# Nanobody variants against the bacterial ribonuclease P protein component

The target was the protein component of bacterial ribonuclease P.

Target sequence: MTVVSNRLSQQMRLRKSFEFKEVKERGMRFRDNALWVQGYVDESIDHSKVGIIATKRLGGAVQRNLAKRRIRELFRQSQYLIKPGSHIVVLPRTDSLSLPFGELQKRFLKLIGKTFIKR

Starting nanobody, numbered sequentially along the chain: QVQLVESGGGLVQPGGSLRLSCAASGFSDGSFSPLMMGWFRQAPGQGLEAVAAILVFIGITYYADSVKGRFTISRDNSKNTLYLQMNSLRAEDTAVYYCAAIALRQGGRGLRFQYWGQGTLVTVSS

Modelled complex:
């Protein structure tokens, strides 16, 4: 049993526009009314990267920052479950803002399910 | 208050089988929603060992190398019960077995089991 780190490392974050574009072009898409997820697995790479796109549709900066913070927390709590080489982008939808964190986590895990979670 | 109660332990001969059960109870409104449930064991004089775990929402299972192929974790969502089917038991499987769960909450500390049962003794002996 391992005590899991609370920190999502900077190496695990998608940053550059080309990285997001590659996920958009190569990624499989998984969606529900609260979250859209796009991603692919590159088994030749031993690290994973995650990114968040929070659009102005969510509201002002406060709403967008809240959405981003909640999604980062989902990644942080799940990071040791995610397959190496996963490149995942999450787009929280407006409906996600009203969900309890537990329900948001349930939806997130179902969307990233067997494609991005280690066996 | 959430309680986890194990049952099904006992004395069994090597090569035999047992099925452990873990009943979750104590919900005021039935809202217990674990992220992960698992079985841990502690043999006399040994530290706590993770045996098997299941990611509740999607059914992905994990096993210690020492039990792969012999033990099967499963969950009955309708009865809120976790199981461990233990086949081909060996003397080294002798231990107290604990059911445990990770609950969902914002700001929690990673993958940390917060709820624990009291344990059930499994003895594998001729």

All structures and binding outcomes described here were computed, and none was measured.

## I60E

With I60E in CDR2, the nanobody was predicted to bind worse than the starting design, which remained the incumbent. I60 had rested against the target's loop residues I117 and R119, whereas the variant could not be placed reliably. Although glutamate can pair with arginine, the result suggested that nonpolar contact mattered more here than an opposite charge.

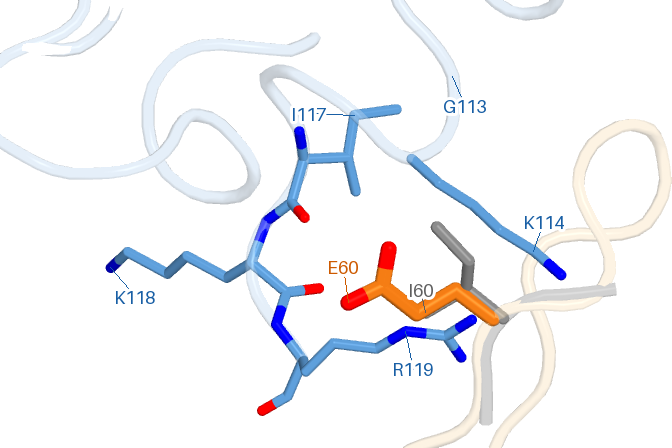
I60E laid onto the earlier design's pose, with the old side chain gray, the new one orange and target residues, including I117, K118 and R119, blue. In every panel, a dashed line is a polar contact in that particular model; the text goes by what most predictions agree on, which may be fewer bonds.

## L55W

L55W vs. the incumbent: the predicted advantage in binding went to the incumbent. L55 in CDR2 had packed against L81 on a target helix, and with tryptophan no dependable pose emerged. Both side chains are hydrophobic, so the likelier problem was fitting a broad double ring where leucine had sat.

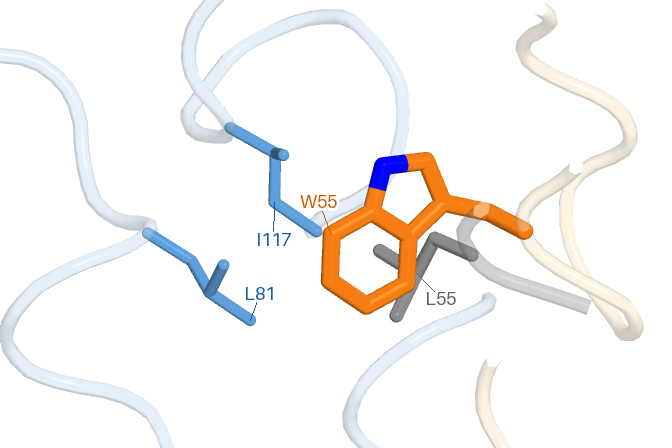
L55W beside target residues L81 and I117.

## G107L

In our computational screen, G107L was predicted to strengthen binding, and the variant became the incumbent. The CDR3 glycine had made a backbone hydrogen bond to target E73. Leucine bonded through its backbone to target Q77 instead and packed against Q77 and L81, plausibly covering helix surface that glycine could not.

The pose also shifted, so the benefit may not have been purely local. Binder I58 gained contact with target L109 and binder L104 with target K106, while binder R105 replaced its neighbor Q106 against target F101.

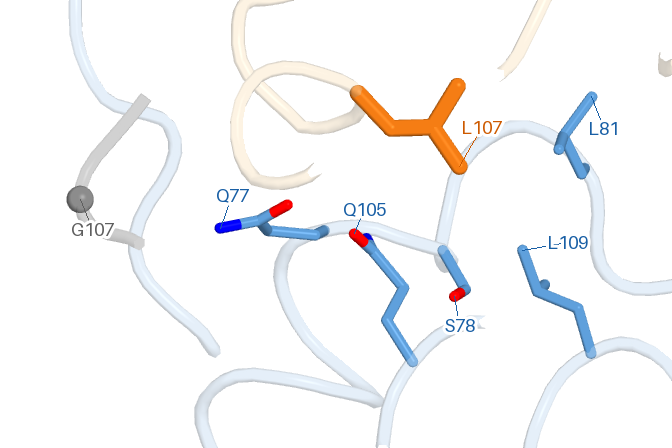
G107L near target Q77, L81 and Q105, with the old binder laid onto the new pose.

## I58Q

Given I58Q, the binder was expected to bind far worse than the incumbent, and the swap was dropped. I58 in CDR2 had leaned on target L109, one aliphatic side chain against another. The variant had no trustworthy pose to inspect, but a polar amide would probably be poorly compensated for giving up water beside that leucine.

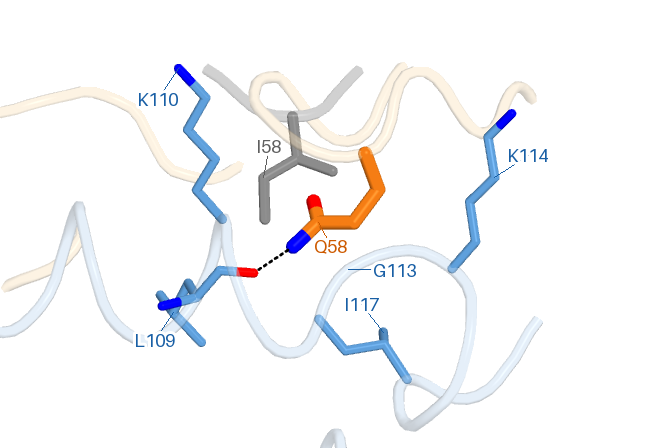
I58Q with target L109, K110 and G113.

## I58Y

Between I58Y and the incumbent, predicted binding favored the incumbent by a wide margin. Tyrosine replaced the same CDR2 isoleucine that lay against target L109, and the binder's position again became uncertain. The ring offered plenty of nonpolar surface, so its size, flat shape or hydroxyl may have been at odds with this part of the helix.

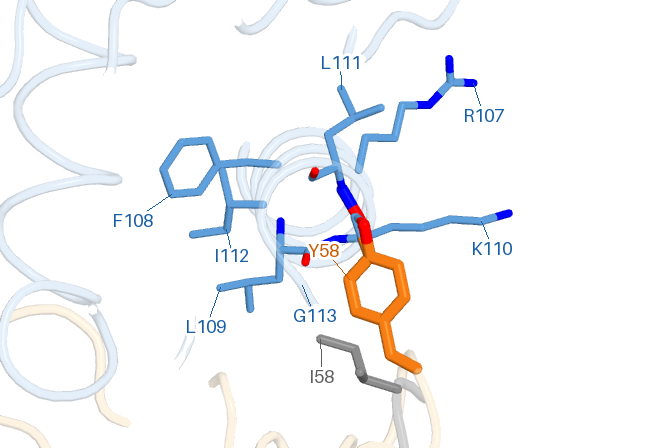
I58Y alongside the target stretch from R107 to G113.

## R105G

The screen predicted stronger binding for R105G, which joined G107L in the incumbent. The CDR3 arginine had made backbone hydrogen bonds to target Q77 and Q105 and had packed against target F101. Glycine kept both bonds and gave up the packing, and the backbone bond from binder G108 to target N6 also disappeared.

Lost contacts alone did not explain an improvement. One possibility was that glycine let the loop hold its bonds to the target helices with less strain.

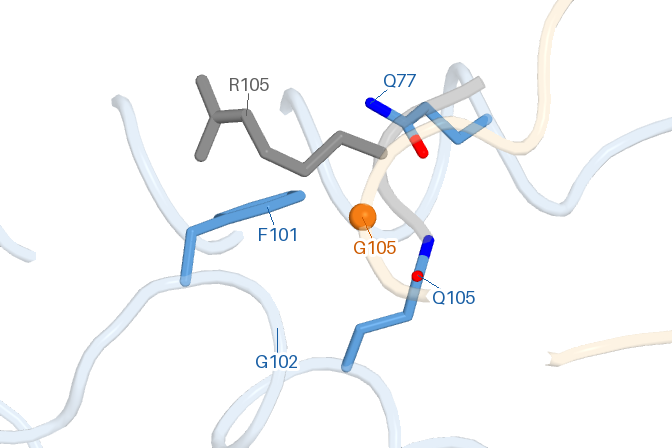
R105G with target Q77, F101, G102 and Q105.

## G105H

With G105H, the nanobody was expected to bind less well, so the incumbent kept its glycine. Histidine preserved the backbone bonds to target Q77 and Q105 and restored contact with target F101, but binder L107 lost its backbone bond to Q77. Arginine and histidine both reached F101 and both trailed glycine, suggesting that a bulky side chain here cost the loop more than that contact returned.

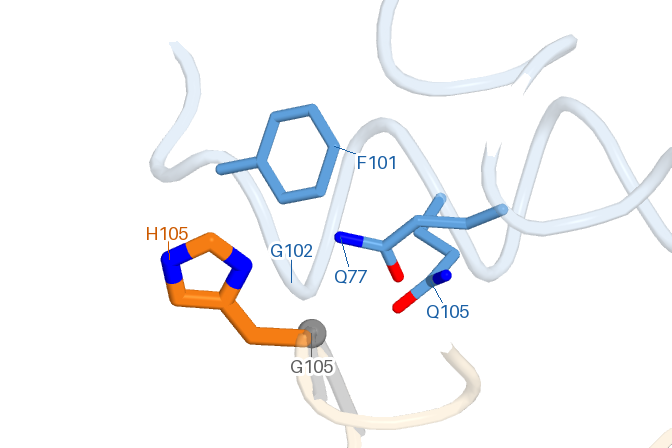
G105H next to target Q77, F101 and Q105.

## L35A+R109Q

L35A+R109Q vs. the incumbent: the computed advantage in binding went to the variant, and both swaps were carried forward. In CDR1, L35 had packed against target L109, whereas alanine only grazed target Q105. In CDR3, R109 had lain against target V3 and N6, which glutamine hardly reached.

Both positions lost contact, so the interface offered no clear explanation. Removing a positive charge might have helped against a target rich in lysine and arginine, but neither swap was tried alone and neither could be credited.

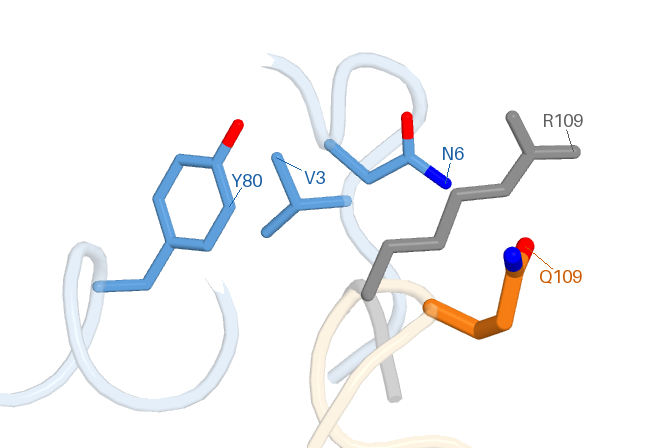
R109Q with target V3, N6 and Y80.

## I58W

In the screen, I58W was predicted to weaken binding sharply, and it was not kept. In the incumbent, I58 sat against target L109 and G113. Tryptophan formed hydrogen bonds to the backbone of target L109 and K110 and packed against K110, G113 and K114, but binder L55 came away from target L81.

Because glycine lacks a side chain, target G113 probably offered a shallow hollow suited to a compact group. The larger ring appeared to make its new contacts at the expense of the neighboring CDR2 fit.

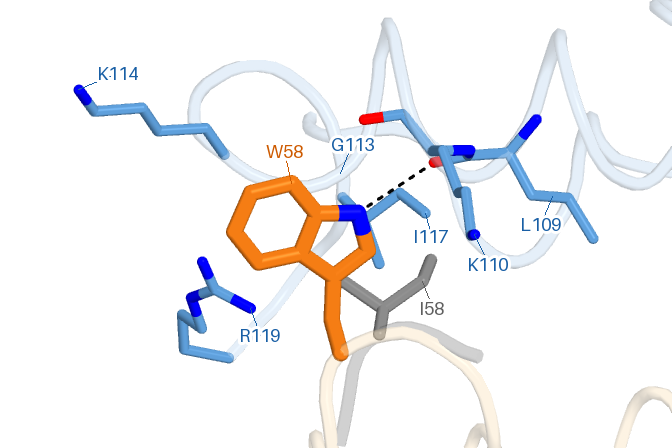
I58W among target L109, K110, G113 and K114.

## G105S+L107N

Given G105S+L107N, the binder was predicted to bind much worse, and the incumbent stood. Binder G105 had supplied backbone bonds to target Q77 and Q105, while binder L107 had bonded to Q77 and packed against both glutamines. No reliable complex was obtained for the variant. Serine may have restricted the loop, or asparagine may have removed useful nonpolar packing, but the two effects could not be separated.

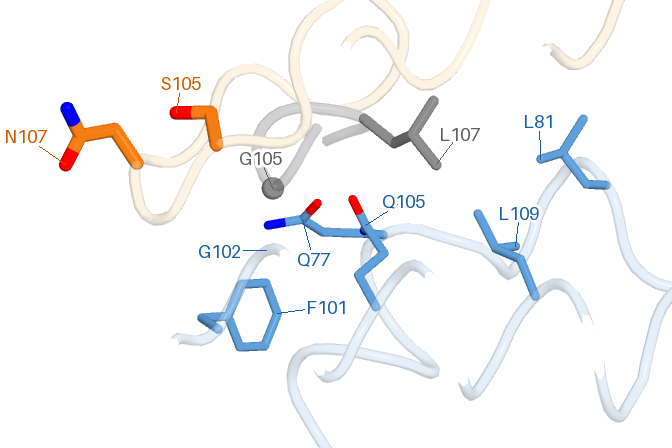
G105S+L107N laid onto the earlier design's pose, near target Q77, L81, F101 and Q105.

## L55I+I58F

Between L55I+I58F and the incumbent, the incumbent held a large advantage in predicted binding. Binder L55 had bridged target L81 and I117, and binder I58 had covered target L109 and G113. The variant's placement was too uncertain to interpret. A poorly fitting ring at position 58 would agree with the tyrosine and tryptophan results, though the altered branching at position 55 could also have contributed.

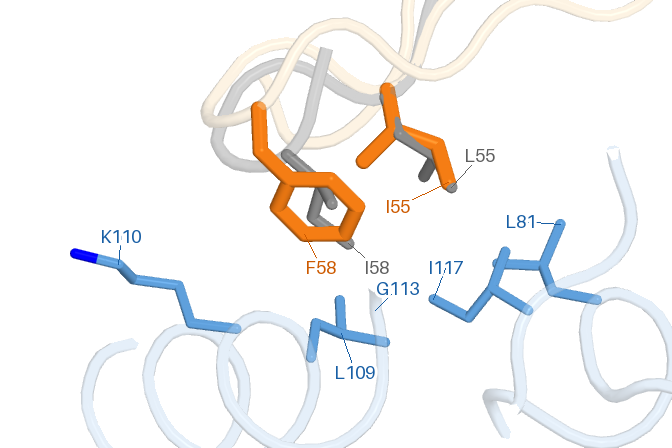
L55I+I58F with target L81, L109, G113 and I117.

## L104Q

Our screen predicted much weaker binding for L104Q, and the swap was set aside. L104 in CDR3 had nestled against G102, Q105 and K106 on a target helix, while glutamine only brushed F101, G102 and Q105. Binder L107 also lost its backbone bond to target Q77.

New contacts from binder F57 to target L109 and from binder L111 to target Y80 did not make up the difference. The site seemed to favor a nonpolar group, which can pack along the hydrocarbon portions of glutamine and lysine.

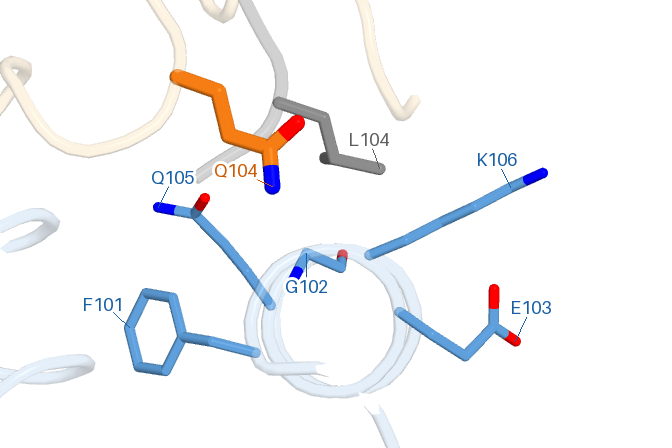
L104Q beside target F101, G102, Q105 and K106.

## Q106F

With Q106F, the nanobody was expected to bind about as well as the incumbent, which stayed in place. Glutamine and phenylalanine at this CDR3 position each made only glancing contact with target Q77 and Q105. Binder G108 gained a backbone bond to target Q77 without evident benefit. The side chain at 106 probably lay too far toward the edge of the interface to matter much.

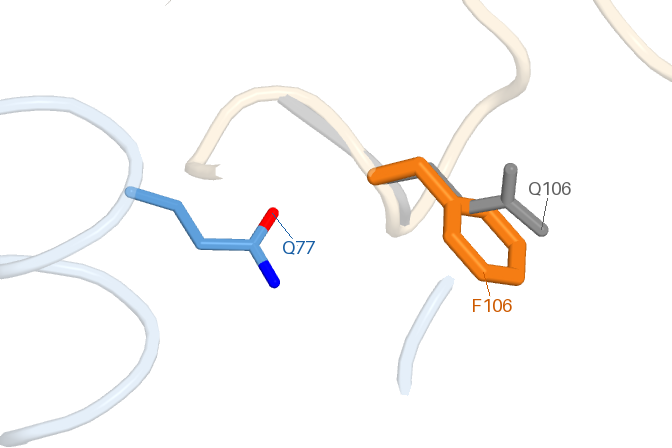
Q106F with target Q77.

## I58V

I58V vs. the incumbent was roughly a tie in predicted binding, and isoleucine was retained. Valine packed against target L109 and G113 just as isoleucine had. It is one carbon smaller but likewise nonpolar and branched close to the backbone. Set beside the polar and aromatic swaps, this suggested that a compact aliphatic shape was the main requirement here.

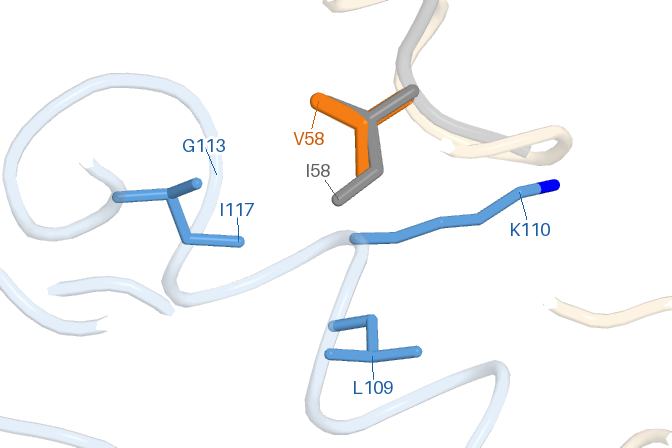
I58V near target L109, K110, G113 and I117.

## L104F

In the computational screen, L104F was predicted to weaken binding, leaving the incumbent unchanged. Phenylalanine met the same target residues as leucine, namely G102, Q105 and K106, so the contacts did not account for the decline. A rigid, flat ring may have followed the helix surface less closely than a branched chain.

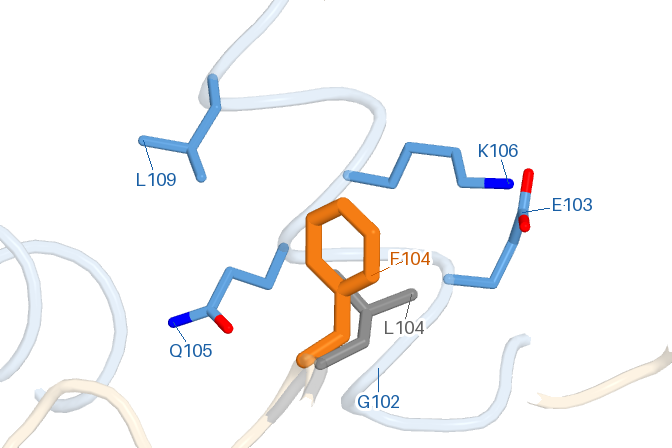
L104F with target G102, Q105, K106 and L109.

## L104P

Given L104P, the binder was expected to bind worse, and leucine stayed. Proline still touched target G102 but no longer packed against Q105 or K106, although binder F57 gained contact with target L109. Its short ring probably preserved only part of leucine's nonpolar coverage, and it may also have constrained the CDR3 backbone.

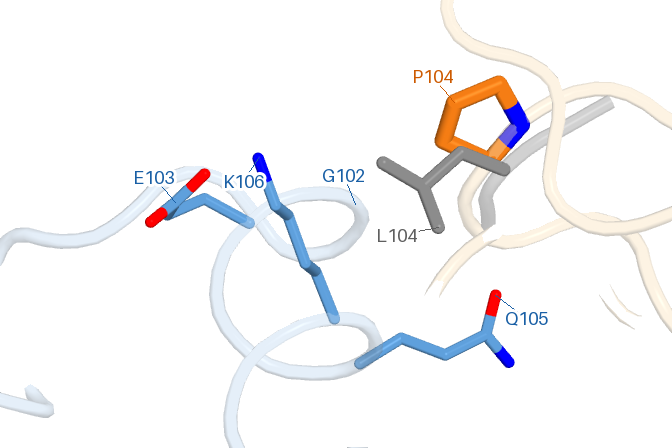
L104P next to target G102, E103, Q105 and K106.

## F57L+G110D

F57L+G110D vs. the incumbent: modelled binding heavily favored the incumbent. In CDR2, F57 had spanned target K106 and K110, whereas leucine reached only K106. In CDR3, G110 had skimmed target V3 and Y80, and aspartate made similarly faint contact with M1 and Y80. Binder Q109 picked up a contact with target Q79.

Losing an aromatic face across the lysine side chains was a plausible cost. So was replacing a flexible glycine with a charged residue, and the paired swaps left the cause open.

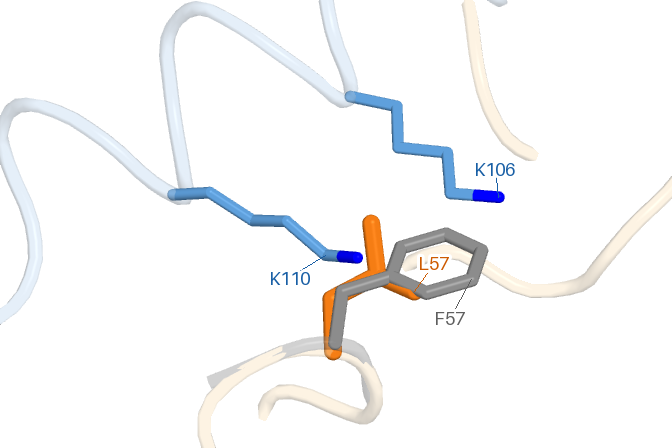
F57L with target K106 and K110.

## L104R

The screen predicted that L104R would greatly weaken binding, and the swap was discarded. Leucine had fitted against target G102, Q105 and K106, but the arginine variant yielded no credible pose. A long, positively charged side chain was probably ill suited to a packing site bordered by lysine, in keeping with the large predicted loss for polar glutamine.

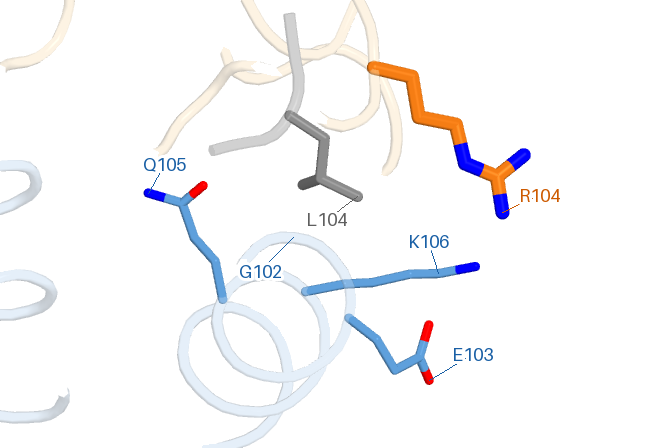
L104R beside target G102, Q105 and K106.

## L35A+R105G+G107L+R109Q

The best design overall carried these four swaps. It was predicted to bind far better than the starting nanobody, and its interface was modelled with confidence.

Final sequence: QVQLVESGGGLVQPGGSLRLSCAASGFSDGSFSPAMMGWFRQAPGQGLEAVAAILVFIGITYYADSVKGRFTISRDNSKNTLYLQMNSLRAEDTAVYYCAAIALGQLGQGLRFQYWGQGTLVTVSS

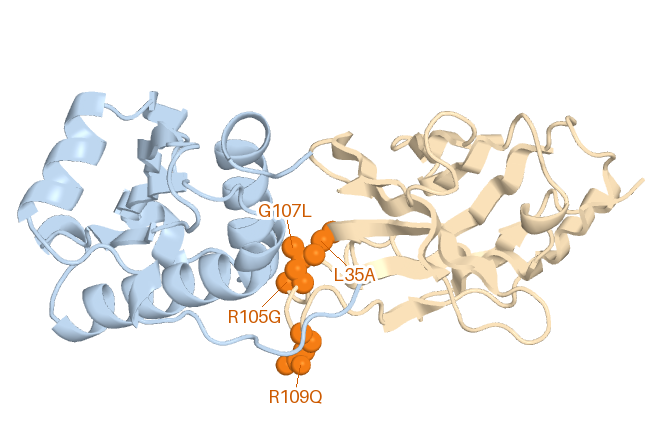
The whole final complex, with the target pale blue, the binder pale orange and the side chains that differ from the start as orange spheres.

## What the predictions favored against this target

In CDR2, the predictions favored closely fitted nonpolar side chains. Binder L55 lay against target L81 and I117, binder I58 against target L109 and G113, and binder I60 against target I117 and R119. Position 58 did best with isoleucine or valine. Two aromatic residues completed this patch: binder F57 spanned target K106 and K110, and binder Y62 packed against target R119 while hydrogen bonding to the backbone of K118. F57 was changed only in a pair and Y62 never, so their requirements were less certain.

In CDR3, the favored arrangement was leucine at 104 against target G102, Q105 and K106, glycine at 105 bonding through its backbone to target Q77 and Q105, and leucine at 107 packing against those glutamines with a further backbone bond to Q77. Binder L111, never varied, added contact with target L81. Binder position 106 accepted glutamine or phenylalanine, and A35 and Q109 were favored as a pair despite making little contact.

The predictions argued against polar or charged replacements at the binder's packing positions 58, 60 and 104, tryptophan at 55, aromatic rings at 58, phenylalanine or proline at 104, and bulky side chains at 105. Overall they favored compact hydrophobic groups that fitted the target's surface while leaving the CDR3 backbone free to make its hydrogen bonds.